Side-chain replacements in a minibinder against the bacterial UPF0102 protein D6795_19625

The site on this target posed a problem of mixed chemistry. Its strands offered backbone hydrogen-bonding groups and nonpolar side chains, including an exposed tryptophan, interspersed with acidic and basic residues. A binder had to cover the greasy patches without leaving nearby polar groups unsatisfied. All structures and binding effects described here were computed, and none was measured.

Target sequence: MQGKGQSLGRMGEERAVAYLERGGYEIVARNYRIRSGEIDIIARKGGILVFVEVKTRRSRTFGSGEESIDRAKQRQIAKTAAHYLQTLPPLERDIRFDVITVQISEGDVWISHIPDAFSTPEGTFYG

Starting binder sequence: ELKEFNLNDFSKAEIIAAVKDFLEEVKKKGPEGNMTAEEIEALIEELEAAKSDNEVQKILYNLYQEKGDAAIAKILQHLKKRYQ

Folding the sequences together gives this model.
Amino acid sequence: MQGKGQSLGRMGEERAVAYLERGGYEIVARNYRIRSGEIDIIARKGGILVFVEVKTRRSRTFGSGEESIDRAKQRQIAKTAAHYLQTLPPLERDIRFDVITVQISEGDVWISHIPDAFSTPEGTFYG
Amino acid sequence: ELKEFNLNDFSKAEIIAAVKDFLEEVKKKGPEGNMTAEEIEALIEELEAAKSDNEVQKILYNLYQEKGDAAIAKILQHLKKRYQ
């Protein structure tokens, strides 16, 4: 049996994948993981390779929570993306880091796509 | 089966209209969604200054980061009310 957090996160990821496919993105990989990080979705459109973080939320009362992608998470994503790029032919590529939020509110699902949501820290890319 | 809405399908003008409805609710009822009237007014000014749909989505993402789910949920409620 899946835990509540895993079920919500899986549903959110599935919705994000469907959203991207409807937008003409090709899904290249899901849950790409290295020892020090992971990327939820790797997708491609129009010559751009897109690394996507999916944030899934159910409605809750106001309070604390992990509601942002902090700099440590951004560095982790960038490092994981750099690792993924090393597995590919050495071609010139445009890359982009996106966020998709999946909000469940009052029995509805709201999807928001933020293209180019953050930049990588300098010194984590080759090129 | 859950209904699915794509926030990116709403124009800058539609989003601003919904946020203005949220402002009126807060003026009548007091702070809601973790926002005061003054904070919502500042959000409207920021949205009005946005130069692209991508910039609008970034503004809403920053709001989510600063105010959490409650503020966004109110905006979504007003979007649904206006355009459903």
């Amino acid at each position: 049996m899946q835990g509540k957090g895993q079920s919500l996160g899986r549903m959110g990821e599935e919705r994000a994948v469907a959203y991207l496919e409807r937008g003409g993105y090709e899904i290249v990989a899901r849950n790409y993981r290295i020892r020090s990080g992971e990327i939820d979705i790797i997708a491609r459109k129009g010559g751009i390779l897109v690394f996507v973080e999916v944030k899934t939320r159910r409605s809750r009362t106001f309070g604390s929570g992990e509601e942002s992608i902090d700099r440590a998470k951004q560095r982790q994503i960038a490092k994981t993306a750099a690792h993924y790029l090393q597995t590919l032919p050495p071609l010139e590529r445009d890359i982009r880091f996106d966020v998709i939020t999946v909000q469940i509110s009052e029995g509805d699902v709201w999807i928001s796509h933020i293209p180019d949501a953050f930049s990588t820290p300098e010194g984590t890319f080759y090129g | 089966e859950l209904k699915e809405f794509n926030l990116n399908d709403f124009s800058k003008a539609e989003i601003i209209a919904a946020v203005k409805d949220f402002l009126e609710e807060v003026k009548k009822k007091g702070p809601e969604g973790n926002m005061t009237a003054e904070e919502i007014e500042a959000l409207i000014e920021e949205l009005e200054a946005a130069k692209s749909d991508n910039e609008v989505q970034k503004i809403l993402y920053n709001l989510y980061q600063e105010k959490g789910d409650a503020a966004i949920a109110k905006i979504l409620q007003h979007l649904k009310k206006r355009y459903q």

The 84-residue binder laid its N-terminal strand alongside target V109 and I111, while its third and fourth helices covered the adjoining surface. Each variant was made from, and compared with, the best design so far, called the parent. Replacements always refer to the binder. They came in pairs, so an outcome could not be assigned to either one alone.

K3L+F10H was predicted to bind much more weakly than the parent. K3 had formed a backbone hydrogen bond with target V109, and F10 had rested against target W110. Leucine could in principle keep that bond, whereas the more polar histidine may have been a poorer partner for the tryptophan. The variant could not be placed reliably on the target, so its contacts were unknown.

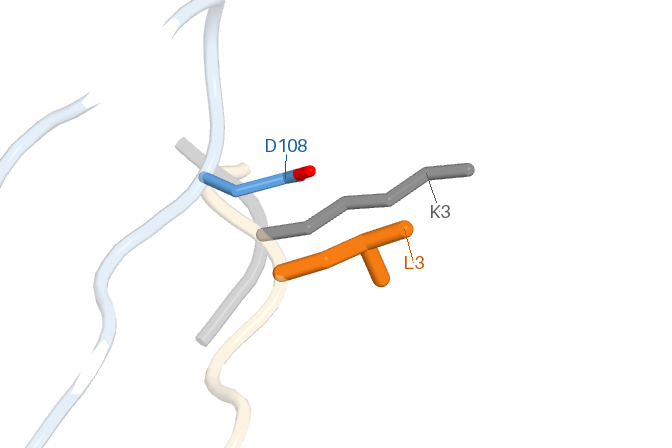
K3L is shown near target D108, with the old side chain gray, the new one orange and target residues blue, as in all close-ups. Only one of the repeated predictions is pictured each time, with dashes for its possible hydrogen bonds; the text counts only contacts that most of the models share.

N8S+K67F was expected to reduce affinity sharply. N8 had lain against target H113 and hydrogen-bonded to its backbone, while K67 had no persistent contact. No dependable binding mode emerged, but serine may have been too short to replace the asparagine amide.

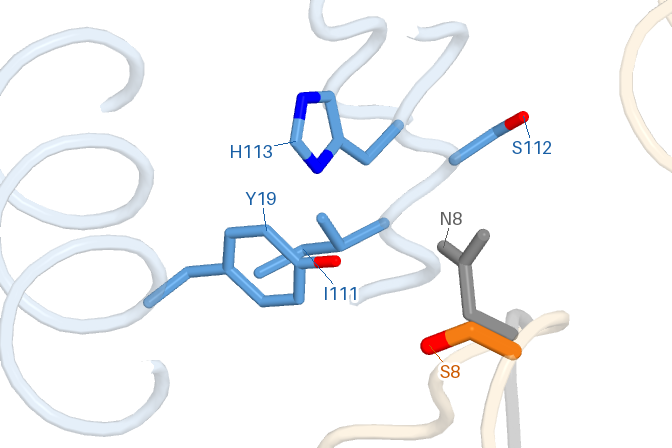
N8S is shown with target Y19, I111, S112 and H113.

For N34V+Q57E, the prediction was far weaker binding, with an uncertain position on the target. N34 had made no lasting contact, but Q57 had hydrogen-bonded to target S112. Glutamate, although similar in shape, added a charge and removed a hydrogen-bond donor, either of which might have been unfavorable there.

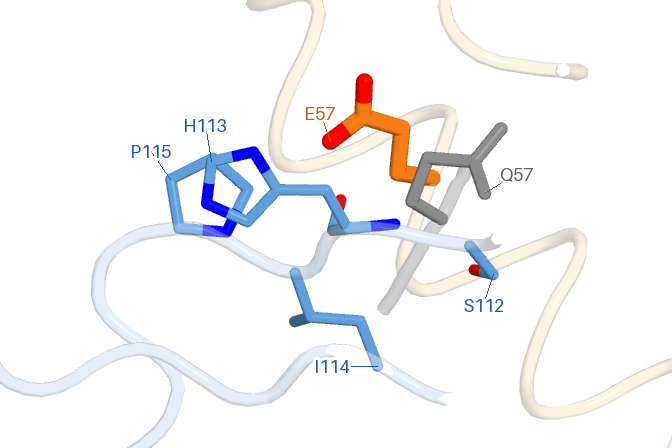
Q57E is shown beside target S112, H113, I114 and P115.

Y64F+D69E left predicted affinity essentially unchanged, and the parent was retained. F64 still leaned on target R57 but lost the hydrogen bond that tyrosine had made to it. D69 had touched target R57 and Q103, whereas the longer E69 met target S59. The tyrosine hydroxyl therefore seemed dispensable, unless the second replacement compensated for its loss.

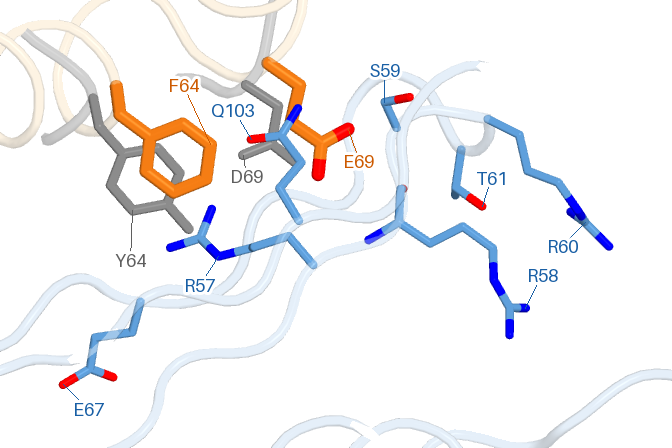
Y64F and D69E are shown with target residues including R57, S59 and Q103.

A large loss of affinity was expected for E4D+L7P. E4 had formed salt bridges with target R15 and R22 and lain over target V109 and I111. L7 had shared a backbone hydrogen bond with target I111 and touched target S112. The modelled complex was unreliable, but aspartate shortened the reach of the acid, and proline, which is rigid and lacks an amide hydrogen, could have disturbed strand pairing.

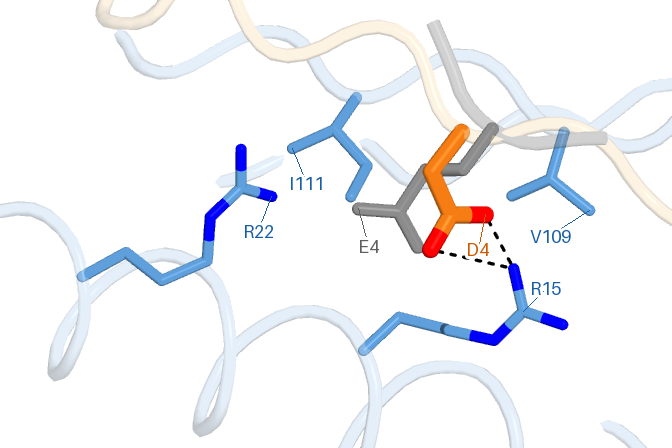
E4D is shown with target R15, R22, V109 and I111.

K3A+N8A was also predicted to bind much more weakly, without a well-defined pose. Alanine could still supply the backbone bond from position 3 to target V109, but offered no polar side chain at position 8 for the backbone of target H113. Loss of the amide was thus a plausible cause.

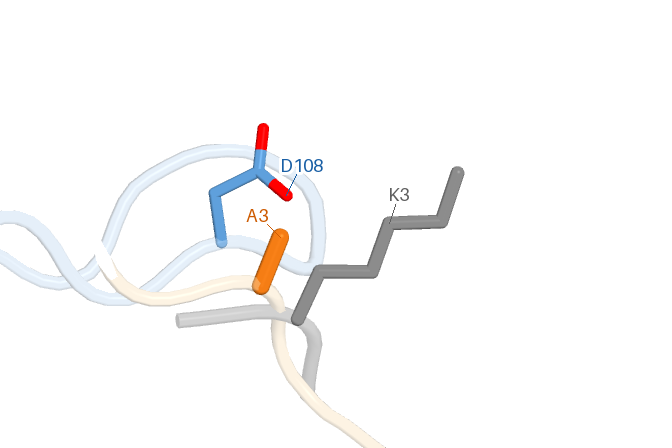
K3A is shown near target D108.

With L7T+D69H, expected affinity fell steeply and the binding geometry became uncertain. Threonine put a shorter, polar, β-branched side chain where leucine had met target S112. Histidine replaced an acid with a ring beside target R57 and Q103. Either might have fitted poorly.

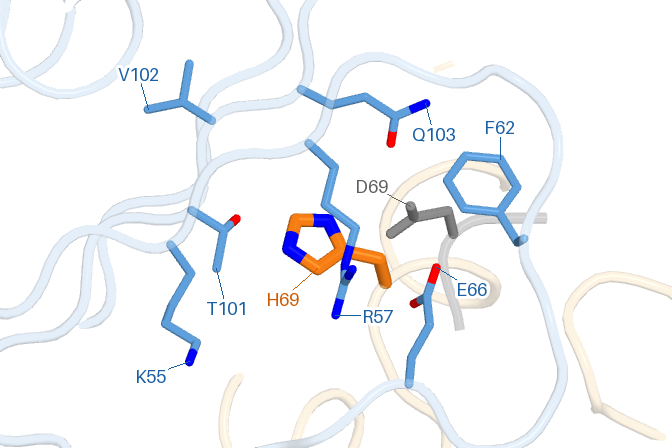
D69H is shown with target residues including K55, R57 and Q103.

E4Y+Y64W was predicted to bind far more weakly. Tyrosine at position 4 could not form salt bridges with target R15 and R22, and tryptophan at position 64 enlarged the ring that had rested on target R57. Lost charge pairing or crowding may have been responsible, but no trustworthy structure was available to distinguish them.

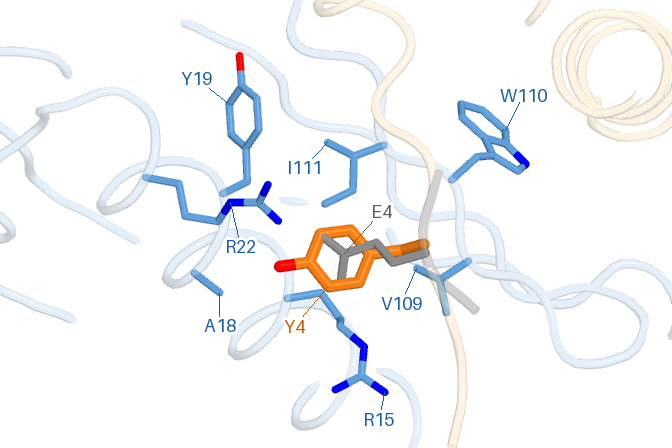
E4Y is shown with target residues including R15, Y19, R22 and I111.

E4I+N34L was expected to reduce affinity, though less severely, and its placement was doubtful. N34 had no regular partner on the target. Isoleucine might have preserved some of the nonpolar contact that E4 made with target V109 and I111, but it offered no countercharge to the arginines.

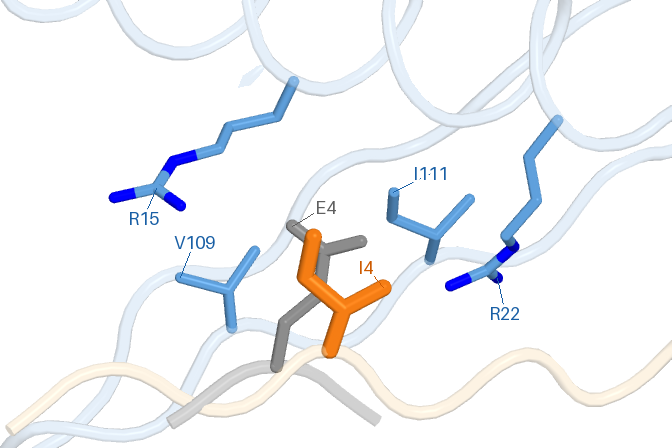
E4I is shown with target R15, R22, V109 and I111.

Much weaker binding was predicted for F5A+N8P. F5 had covered target D108 and W110 while its backbone paired with target V109 and I111. Alanine removed the ring, and proline removed the amide that had reached target H113. Both losses were plausible causes, although the variant's own contacts could not be established.

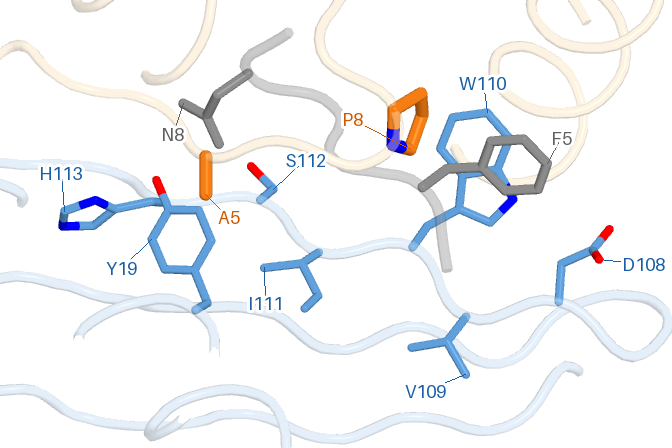
F5A and N8P are shown on the variant overlaid on the parent's pose, with target residues including D108, W110 and H113.

L2F+L7M was predicted to bind more weakly, again with no reliable pose. L2 had sat against target G107 and V109, and L7 against target S112. Both replacements stayed hydrophobic, suggesting that shape mattered at one or both positions.

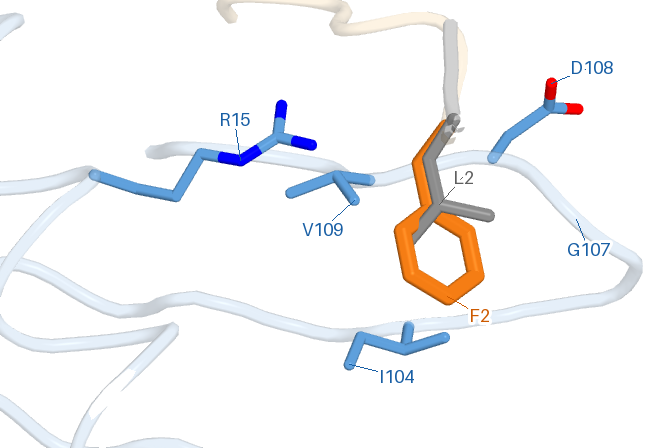
L2F is shown with target residues including I104, G107 and V109.

E4Y+L7N was expected to lower affinity greatly. It removed the acid facing target R15 and R22 and put a polar amide in place of the leucine beside target S112. Its arrangement on the target was unresolved, but the result agreed with the earlier losses involving these positions.

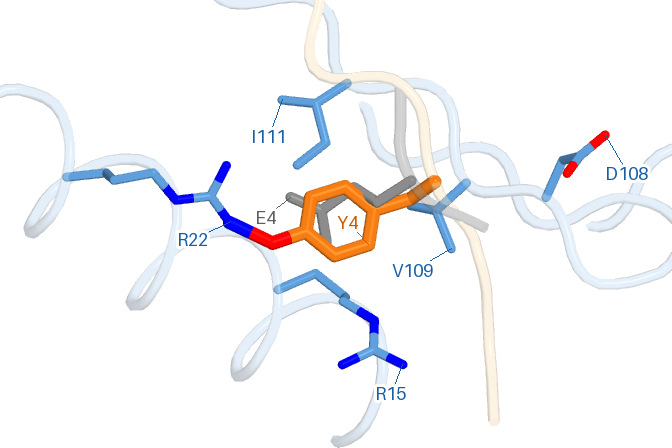
E4Y is shown with target R15, R22, D108, V109 and I111.

F5Y+D69N was predicted to bind about as tightly as the parent and was not carried forward. Y5 reproduced the contacts of phenylalanine with target D108 and W110, along with the backbone pairing. N69 only grazed target R57, Q103 and nearby residues, where aspartate had made firmer contact. The added hydroxyl and the lost charge appeared tolerable together.

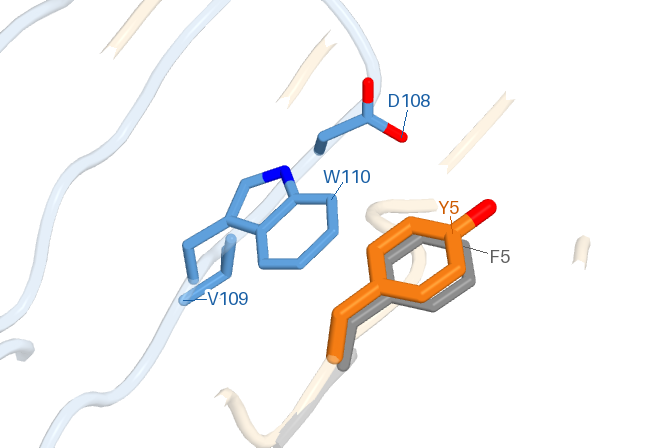
F5Y is shown with target D108, V109 and W110.

For N8T+K58R, a marked reduction in affinity was expected, and no convincing complex was obtained. N8 and K58 had hydrogen-bonded to the backbone of target H113 and D116, respectively. Threonine stayed polar and arginine stayed positive, so these bonds may have depended on exact reach and geometry.

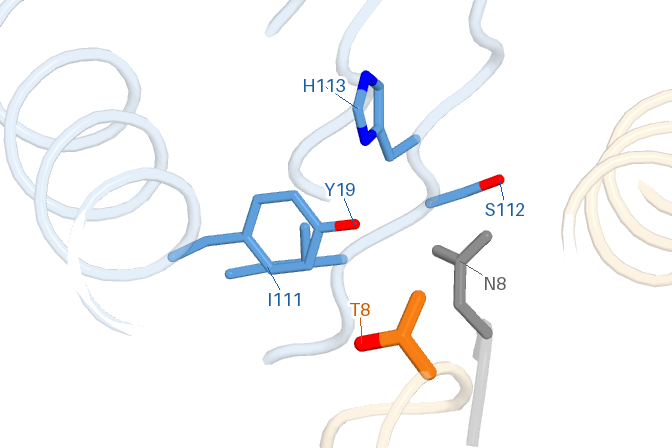
N8T is shown with target Y19, I111, S112 and H113.

F5Y+Q65N was predicted to bind more tightly and became the parent. Y5 again kept the strand pairing and the contacts with target D108 and W110. Q65 had lain against target S68, whereas the shorter N65 only brushed target E67 and D70. These contacts did not explain the gain. F5Y had given no net benefit alongside D69N, which hinted at a role for Q65N without isolating it.

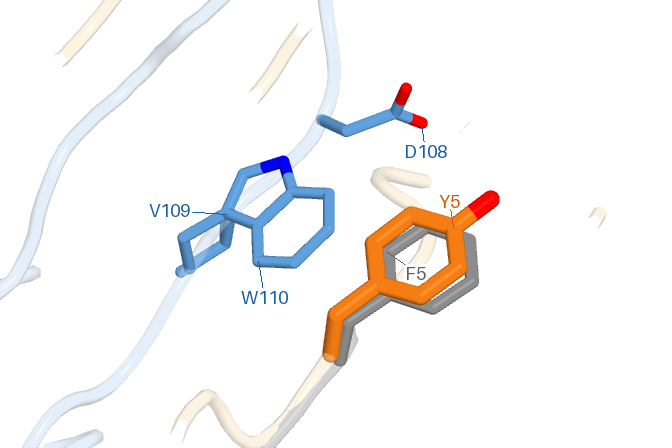
F5Y is shown against target D108, V109 and W110.

Relative to this new parent, K58L+K80H was expected to reduce affinity substantially. Leucine could not donate the side-chain hydrogen bond from position 58 to the backbone of target D116. Histidine, shorter and mostly uncharged, was unlikely to maintain the salt bridge from K80 to target D108. The pose was too uncertain to confirm either loss.

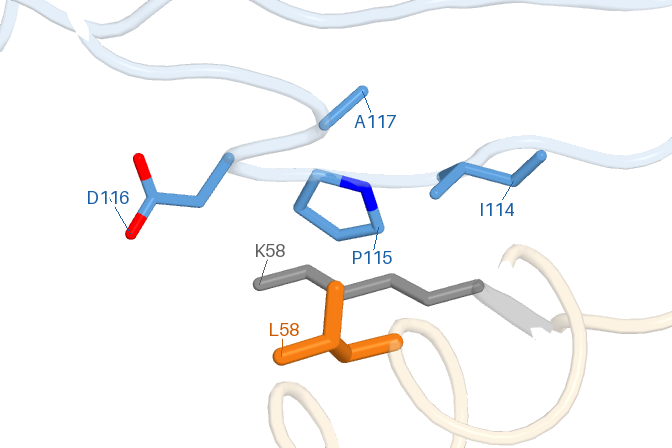
K58L is shown with target I114, P115, D116 and A117.

K58N+Y61M was likewise predicted to bind much more weakly, with no settled placement. Asparagine may have fallen short of the backbone of target D116. Y61 had covered target K55, V99 and I114, a largely nonpolar patch that flexible methionine might have filled less well than a broad ring.

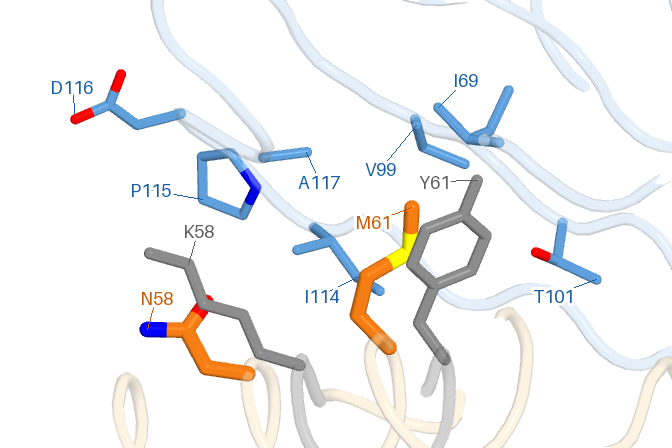
K58N and Y61M are shown with target residues including V99, T101, I114 and D116.

N6H+D69S was predicted to bind much more tightly and was adopted as the parent. N6 had made only glancing contact with target Y19 and I111, whereas H6 settled against both and hydrogen-bonded to target R22. In the outgoing parent, D69 had touched target R57, S59 and R60 and bonded to the backbone of the latter two. S69 instead bonded to the backbone of target R58 and, through its own backbone, to target Q103. N65 also came to rest on target S68. The imidazole probably filled its site better, and the small serine may have let the helix seat more closely, but their contributions could not be separated.

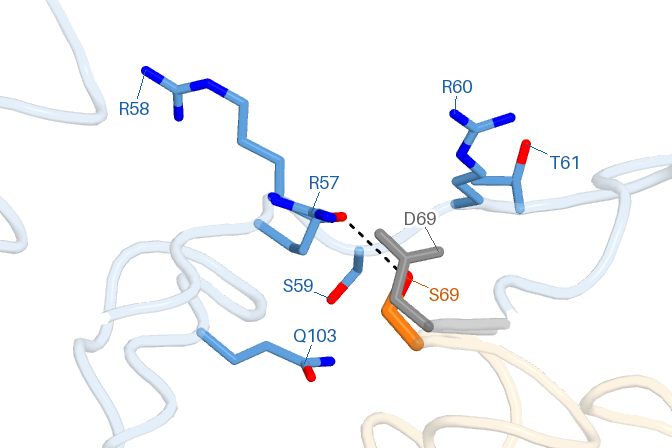
D69S is shown with target R57, R58, S59, R60, T61 and Q103.

E66K+Q77R was expected to enhance affinity further, and both replacements were kept. Neither residue at position 66 touched the target consistently. R77 retained the contact that glutamine had made with target E106 and turned a hydrogen bond into a salt bridge. This charge pairing was the most direct explanation, although a longer-range electrostatic effect of E66K remained possible.

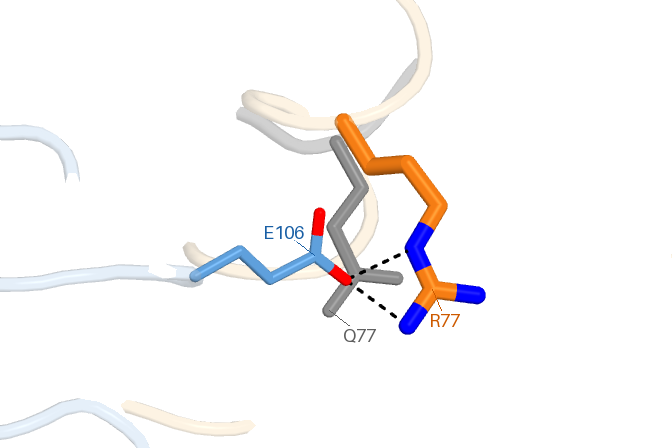
Q77R is shown with target E106.

The best design overall carried F5Y+N6H+Q65N+E66K+D69S+Q77R. Its interface was modelled with confidence, and it was predicted to bind much more tightly than the starting binder.

Final binder sequence: ELKEYHLNDFSKAEIIAAVKDFLEEVKKKGPEGNMTAEEIEALIEELEAAKSDNEVQKILYNLYNKKGSAAIAKILRHLKKRYQ

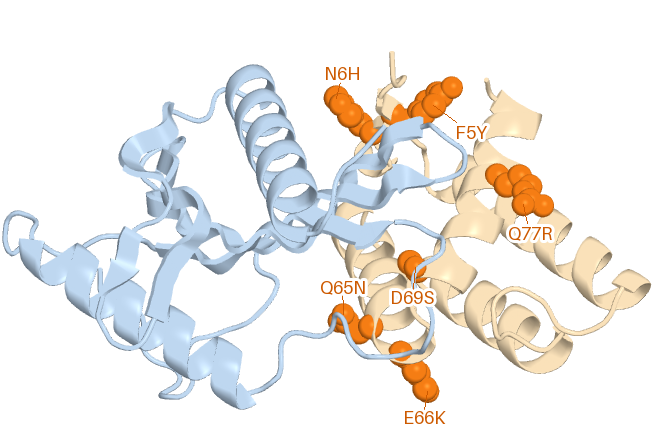
The final complex is shown with the target pale blue, the binder pale orange and side chains that differ from the start as orange spheres.

Within the limits of paired replacements, the predictions favored an intact N-terminal strand paired with target V109 and I111. Along this segment, they favored binder glutamate at position 4 for target R15 and R22, phenylalanine or tyrosine at 5 for target W110, and histidine at 6 for target Y19, I111 and R22. Leucines at 2 and 7, asparagine at 8 for the backbone of target H113, and phenylalanine at 10 were best retained.

On the binder's helices, the favored arrangement had Q57 and K58 bonding to target S112 and the backbone of target D116, with aromatic rings at 61 and 64 over target V99, I114 and R57. A small serine at 69 met the target backbone around R58, and N65 lay against target S68. Binder L76 and L79, which were not varied, covered target W110, while basic residues at 77 and 80 paired with target E106 and D108. The predictions argued against proline at 7 or 8, removal of the ring at 5, and substitution at 4, 7, 8 or 58, where even conservative replacements appeared only in variants expected to bind more weakly.